The target is an SRPBCC family protein from Actinomycetota: MPSITVNVVLDASPEEVWADIENISTHPEWMEDAVSIAFTSDQQSGTGTEFDCATAIGPFRLTDHMEITSWVPAAEMGVRHVGLITGTGVFYLRPIGPAESATQTSFEWTERLIFPWWLGGPLGATAAKPVLRHVWRTNLKNLQQRYL

The starting design is a 75-residue minibinder: REFLDREEFRRAVREDAEEFVSAAEKALKRDPSPKRAIRFWADLFAFFADWINEYDPDLSEILRDAARRLRRILR

Backbone model:
Amino acid sequence: MPSITVNVVLDASPEEVWADIENISTHPEWMEDAVSIAFTSDQQSGTGTEFDCATAIGPFRLTDHMEITSWVPAAEMGVRHVGLITGTGVFYLRPIGPAESATQTSFEWTERLIFPWWLGGPLGATAAKPVLRHVWRTNLKNLQQRYL
Amino acid sequence: REFLDREEFRRAVREDAEEFVSAAEKALKRDPSPKRAIRFWADLFAFFADWINEYDPDLSEILRDAARRLRRILR
């Protein structure tokens, strides 16, 4: 299954970055493709949290249904995509230098997506890579700006 | 220190686009069934090229070139 990985160095500790991103409702503030988030579970954080993200990429619009599948503070936030497009995504946070004194984070975002047949299935996943790589790298640039 | 090498990023996008164009050409030689899906992506590539052109014209050209190539194999 093809994957898309984008990375950035953030000028904040993993704990500071996590304190920001653990509030899922704030993701539209830095993700240009995330128009809005609506929780569909009672909980709004932690494993098992479910939400819908209204997603817009250029003229393309869809609702991305997601469930949090891993939640390791300051280290990992993983999701499963459910619905029209399925697959998995994960944010990895790692300290740069000694963990106890780190002031920067290596942030990695990896996605593995499966497209429906009318979007080409595996061919569609390959087709989406250049666009999504650009969109997600732009999102990481926006995230980086939050810690200047 | 740089959040990402811009040329390295454009190279990755170009490689992704080349992979898709190659896969689309091979799929169509075997069977016309993916033709509509490939046309959809060609049009979407052209839209995204226009959308990003003011921000990164070199990246825009990568997507536009892919769209043109896809449209040629669809004829």

The site centres on a target helix running from Leu123 to Arg137, where a nonpolar surface meets Lys129, Arg133 and His134. Beside it lie largely hydrophobic stretches around Phe60 and Leu119. All structures and outcomes here are computed predictions of the interface, not measurements.

## Variant 1: A17P

Does A17P impair binding? Yes, predicted binding is impaired, so the starting design remains the running best. Binder Ala17, in helix 1, only grazes target Pro130, and the variant cannot be placed reliably. Proline lacks a backbone amide hydrogen and probably disrupts the helix.

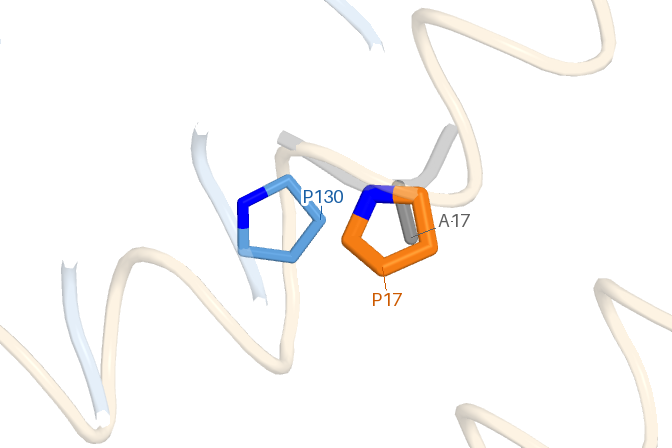
A17P laid onto the earlier pose near target Pro130, with the old side chain gray, the new one orange and target residues blue. Each close-up shows one of several predicted models, with close polar atoms joined by dashes; the description keeps to bonds found in a majority of the models.

## Variant 2: F48M+I52Y

Should F48M+I52Y bind worse than the running best? Yes, it is expected to, and is dropped. In binder helix 2, Phe48 rests against target Ile57 and Val131, and Ile52 against target His134. The variant has no dependable pose, and neither edit can be blamed alone.

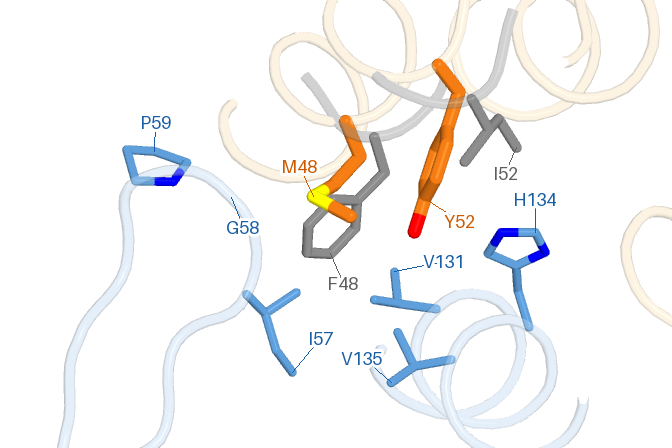
F48M+I52Y near target Ile57, Val131 and His134.

## Variant 3: W41Y

What does W41Y do to binding? It reduces predicted binding and is discarded. Binder Trp41, in helix 2, spans target Phe115, Gly124, Ala127 and Ala128 and hydrogen-bonds to the Leu119 backbone. With tyrosine the placement becomes uncertain, suggesting that the larger indole ring is an anchor.

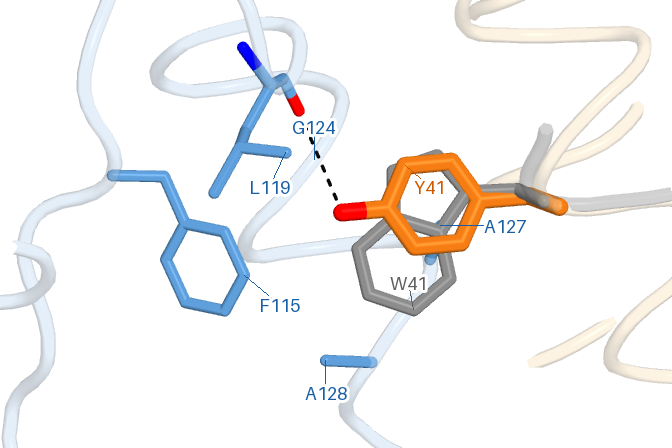
W41Y among target Phe115, Leu119, Gly124, Ala127 and Ala128.

## Variant 4: F47W

Is binding lost with F47W? No, a gain is predicted, making this the running best. In binder helix 2, Phe47 meets target Pro59, whereas Trp47 also covers Gly58. Longer reach along this loop may outweigh the contacts lost by binder Trp51 and Ile52. Binder Glu2 also gains a salt bridge to target Arg137.

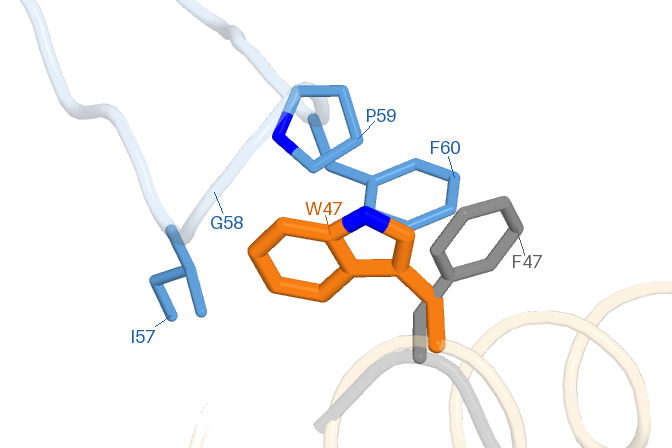
F47W beside target Ile57 through Phe60.

## Variant 5: L44V

Does L44V weaken binding? No, it greatly improves modelled binding and is carried forward. Binder Leu44, in helix 2, has no consistent partner, but Val44 sits against target Phe60. The shorter, branched side chain may let the helix settle more snugly, and binder Ile52 regains target His134.

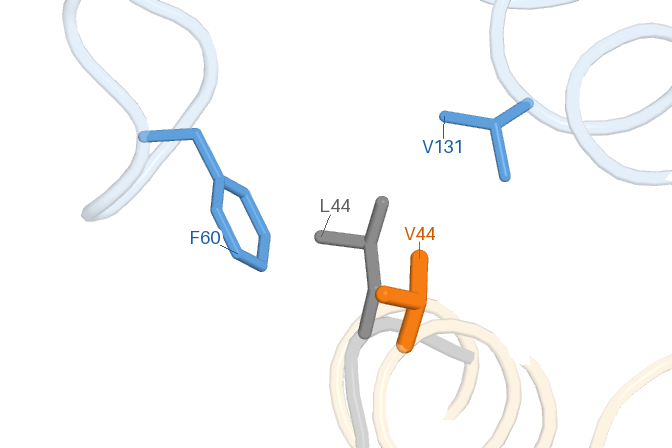
L44V with target Phe60 and Val131.

## Variant 6: W41Y

With Trp47 and Val44 in the binder, should W41Y bind worse? Yes, far worse by prediction, so Trp41 stays. Tyrosine keeps the hydrogen bond to target Leu119 but loses Phe115 and Ala128, while binder Ala37 and Phe40 slip off Leu119. Apparently the hydrogen bond is not enough without the indole's breadth.

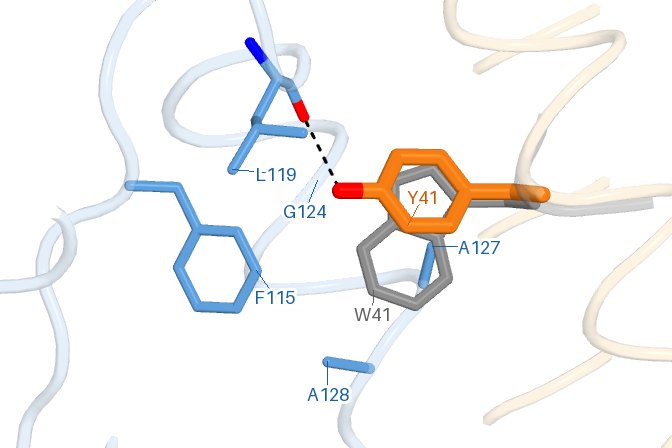
W41Y facing target Phe115, Leu119 and Ala128.

## Variant 7: E19Y

How does E19Y affect binding? Predicted binding falls sharply, and the edit is dropped. Binder Glu19, in helix 1, touches target Thr126 and forms a salt bridge with Lys129. Neutral tyrosine retains only Thr126, so the missing charge pair is the likely cost. Binder Ile38 also loses target Leu123.

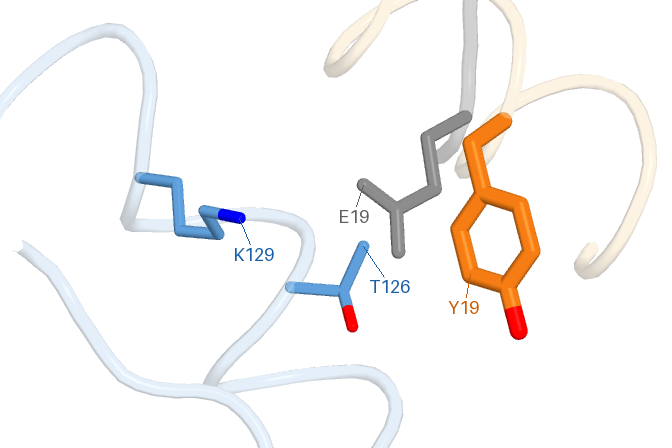
E19Y near target Thr126 and Lys129.

## Variant 8: F20L

Is binding lost with F20L? Yes, computed binding declines steeply, so Phe20 stays. From binder helix 1, its ring covers target Leu123, Thr126 and Ala127. Leucine misses Thr126, and binder Asp16 loses its salt bridge to target Lys129. This patch seems to need a broad ring as well as hydrophobicity.

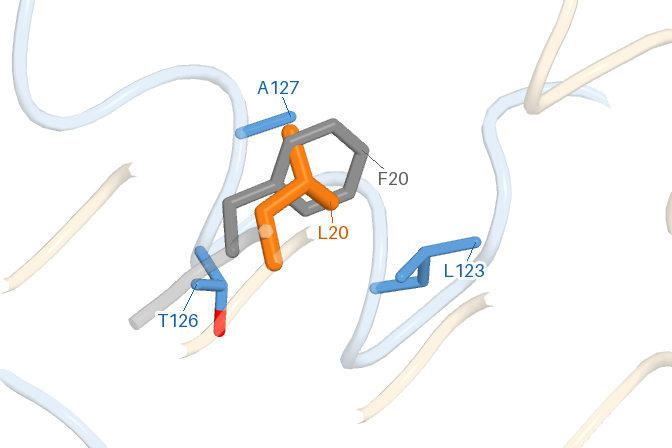
F20L against target Leu123, Thr126 and Ala127.

## Variant 9: L59F

Does L59F impair binding? No, it improves predicted binding and joins the running best. In binder helix 3, Leu59 merely brushes target His134, while Phe59 presses against both Pro130 and His134. Aromatic faces pair well with proline and histidine rings, which plausibly explains the gain.

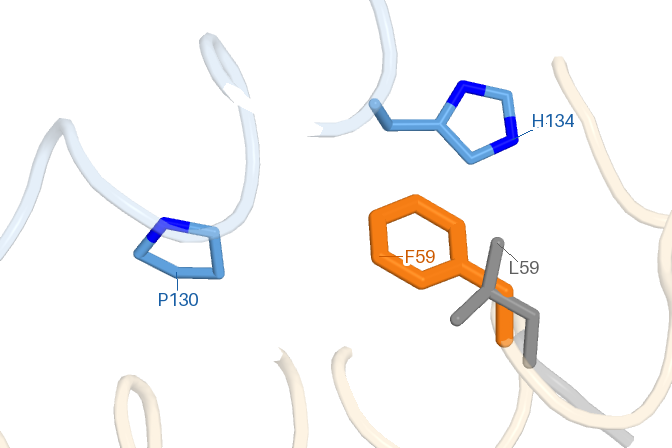
L59F with target Pro130 and His134.

## Variant 10: D16H

Would D16H bind worse than the running best? Yes, it is expected to bind far worse and is discarded. Binder Asp16, in helix 1, forms salt bridges with target Lys129 and Arg133. Histidine yields no trustworthy pose, probably because it offers those residues no negative charge.

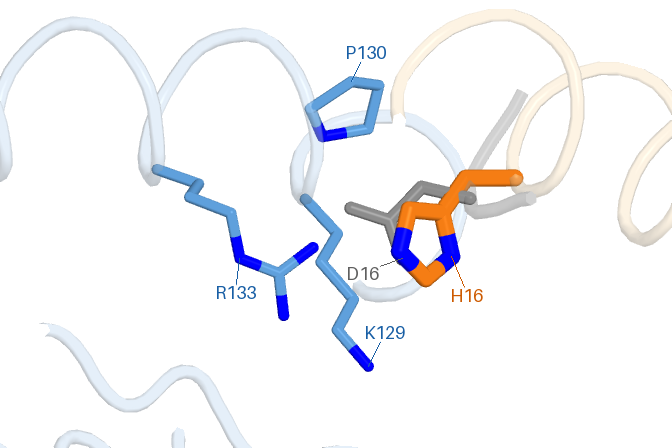
D16H near target Lys129, Pro130 and Arg133.

## Variant 11: E2D+F48Y

What follows from E2D+F48Y? Modelled binding is enhanced, and both edits are kept. In the binder's opening loop, Asp2 gives up Glu2's salt bridge to target Arg137. Binder Tyr48 keeps target Ile57 and Val131, loses Val135 and adds a hydrogen bond to His134. That bond may help, but the edits are not tested separately.

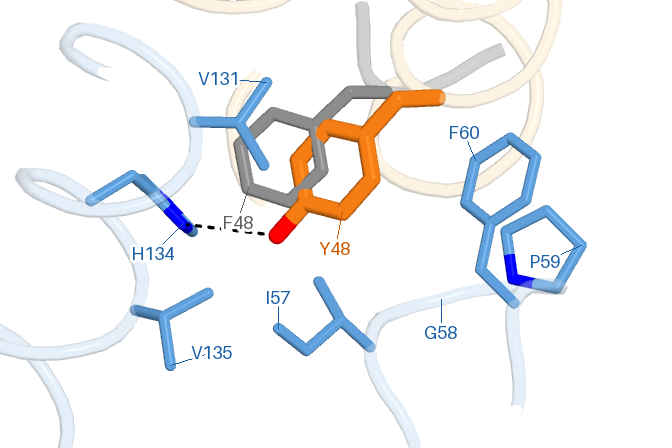
F48Y among target Ile57, Val131, His134 and Val135.

## Variant 12: A23I+P34A

Is binding lost with A23I+P34A? No, it is predicted to be preserved, and the running best stands. In binder helix 1, Ile23 reaches target Leu123 and Thr126, where alanine only skims Leu123. In helix 2, Ala34 loses proline's faint contact with that leucine. The added packing brings no clear benefit, perhaps because binder Ala37 loses target Leu119.

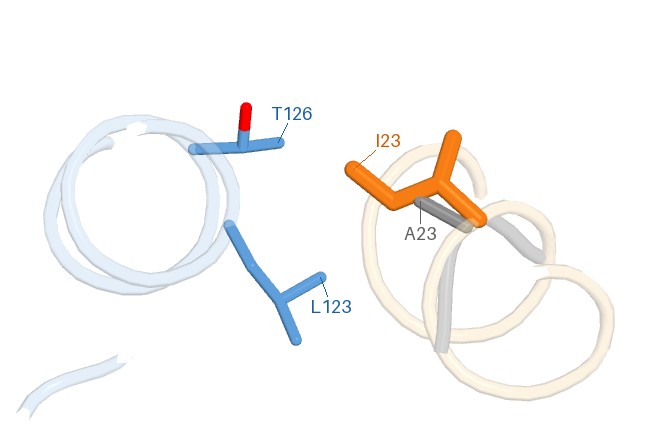
A23I beside target Leu123 and Thr126.

## Variant 13: D2E+F45L

Does D2E+F45L harm binding? No, computed binding is left intact, though neither edit is adopted. Binder Phe45, in helix 2, lies on target Ala127, Pro130 and Val131, a patch leucine hardly reaches. Binder position 2 loses its glancing contacts too. The contacts do not explain why so little changes.

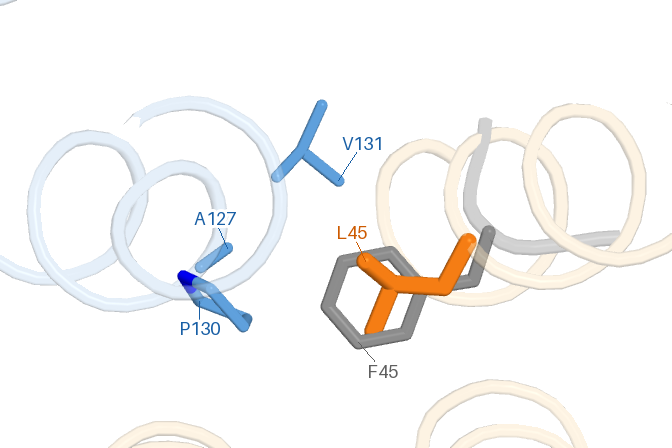
F45L near target Ala127, Pro130 and Val131.

## Variant 14: F9L+W47R

Should F9L+W47R bind worse? No, it is expected to bind better and becomes the running best. In binder helix 1, Leu9 keeps phenylalanine's contacts with target Arg133, His134 and Arg137. Binder Arg47 loses target Pro59 but holds Phe60, which binder Tyr48 now also reaches. Binder Arg6 no longer sits near target Arg137, possibly easing repulsion. Neither edit can take sole credit.

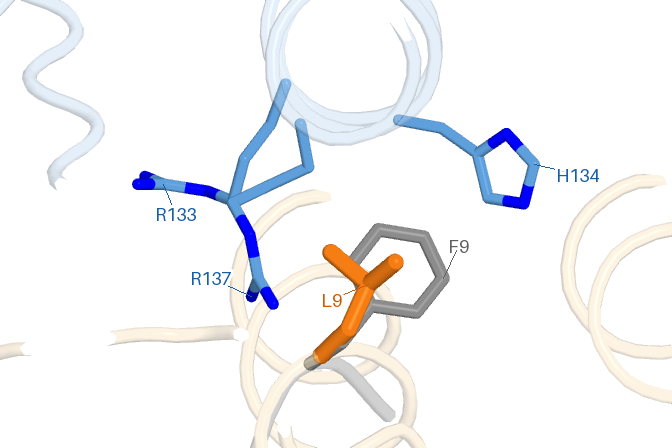
F9L with target Arg133, His134 and Arg137.

## Variant 15: R1Q

What is the consequence of R1Q? Predicted binding is essentially unaltered, and Arg1 stays. Neither side chain at the binder's tip engages the target consistently, and a new salt bridge from binder Asp2 to target Lys141 brings no evident gain.

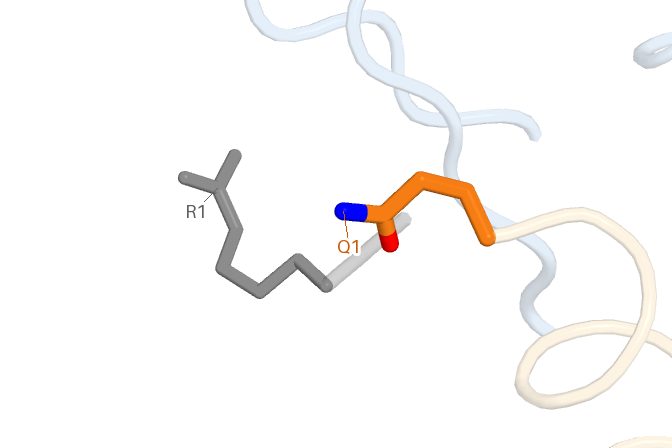
R1Q, with the old binder laid onto the new pose and no target residue close enough to draw.

## Variant 16: F40W

Is binding lost with F40W? No, modelled binding is preserved, but the edit is not taken forward. Either ring at this position in binder helix 2 leans on target Leu119, so the extra bulk seems to add nothing.

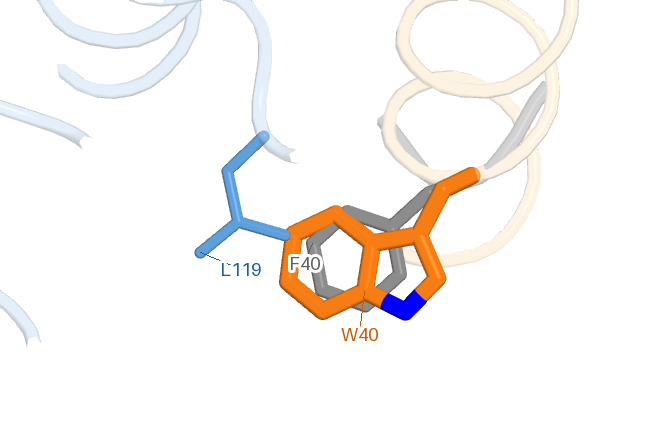
F40W beside target Leu119.

## What the target wants

The overall best is variant 14, which carries E2D+F9L+L44V+F47R+F48Y+L59F and is predicted to bind far better than the starting design: RDFLDREELRRAVREDAEEFVSAAEKALKRDPSPKRAIRFWADVFARYADWINEYDPDFSEILRDAARRLRRILR

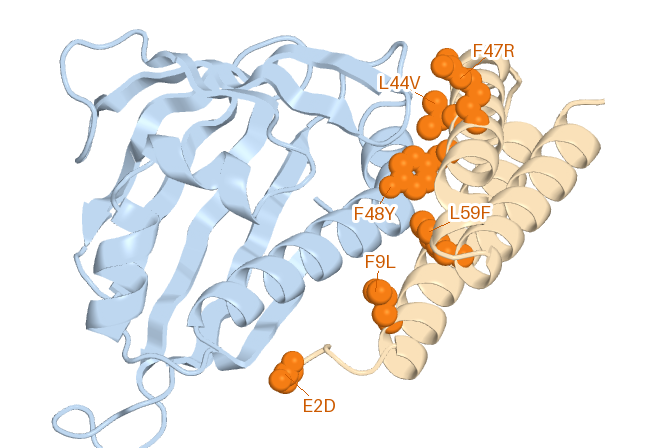
The final complex, with the target pale blue, the binder pale orange and side chains that differ from the start as orange spheres.

The predictions favor broad aromatic side chains against the target helix: binder Trp41 over Gly124 to Ala128, binder Phe20 over Leu123 to Ala127, and binder Phe59 against Pro130 and His134. They also favor acids at binder positions 16 and 19, facing target Lys129 and Arg133.

Near target Phe60, they favor compact valine at binder position 44. Binder Tyr48, Arg47 and Leu9 belong to the best design but arrive only in paired edits. Extra bulk at binder positions 23 and 40 shows no clear benefit. The changes to avoid are proline within helix 1, smaller side chains at 20 or 41, and removal of either acid.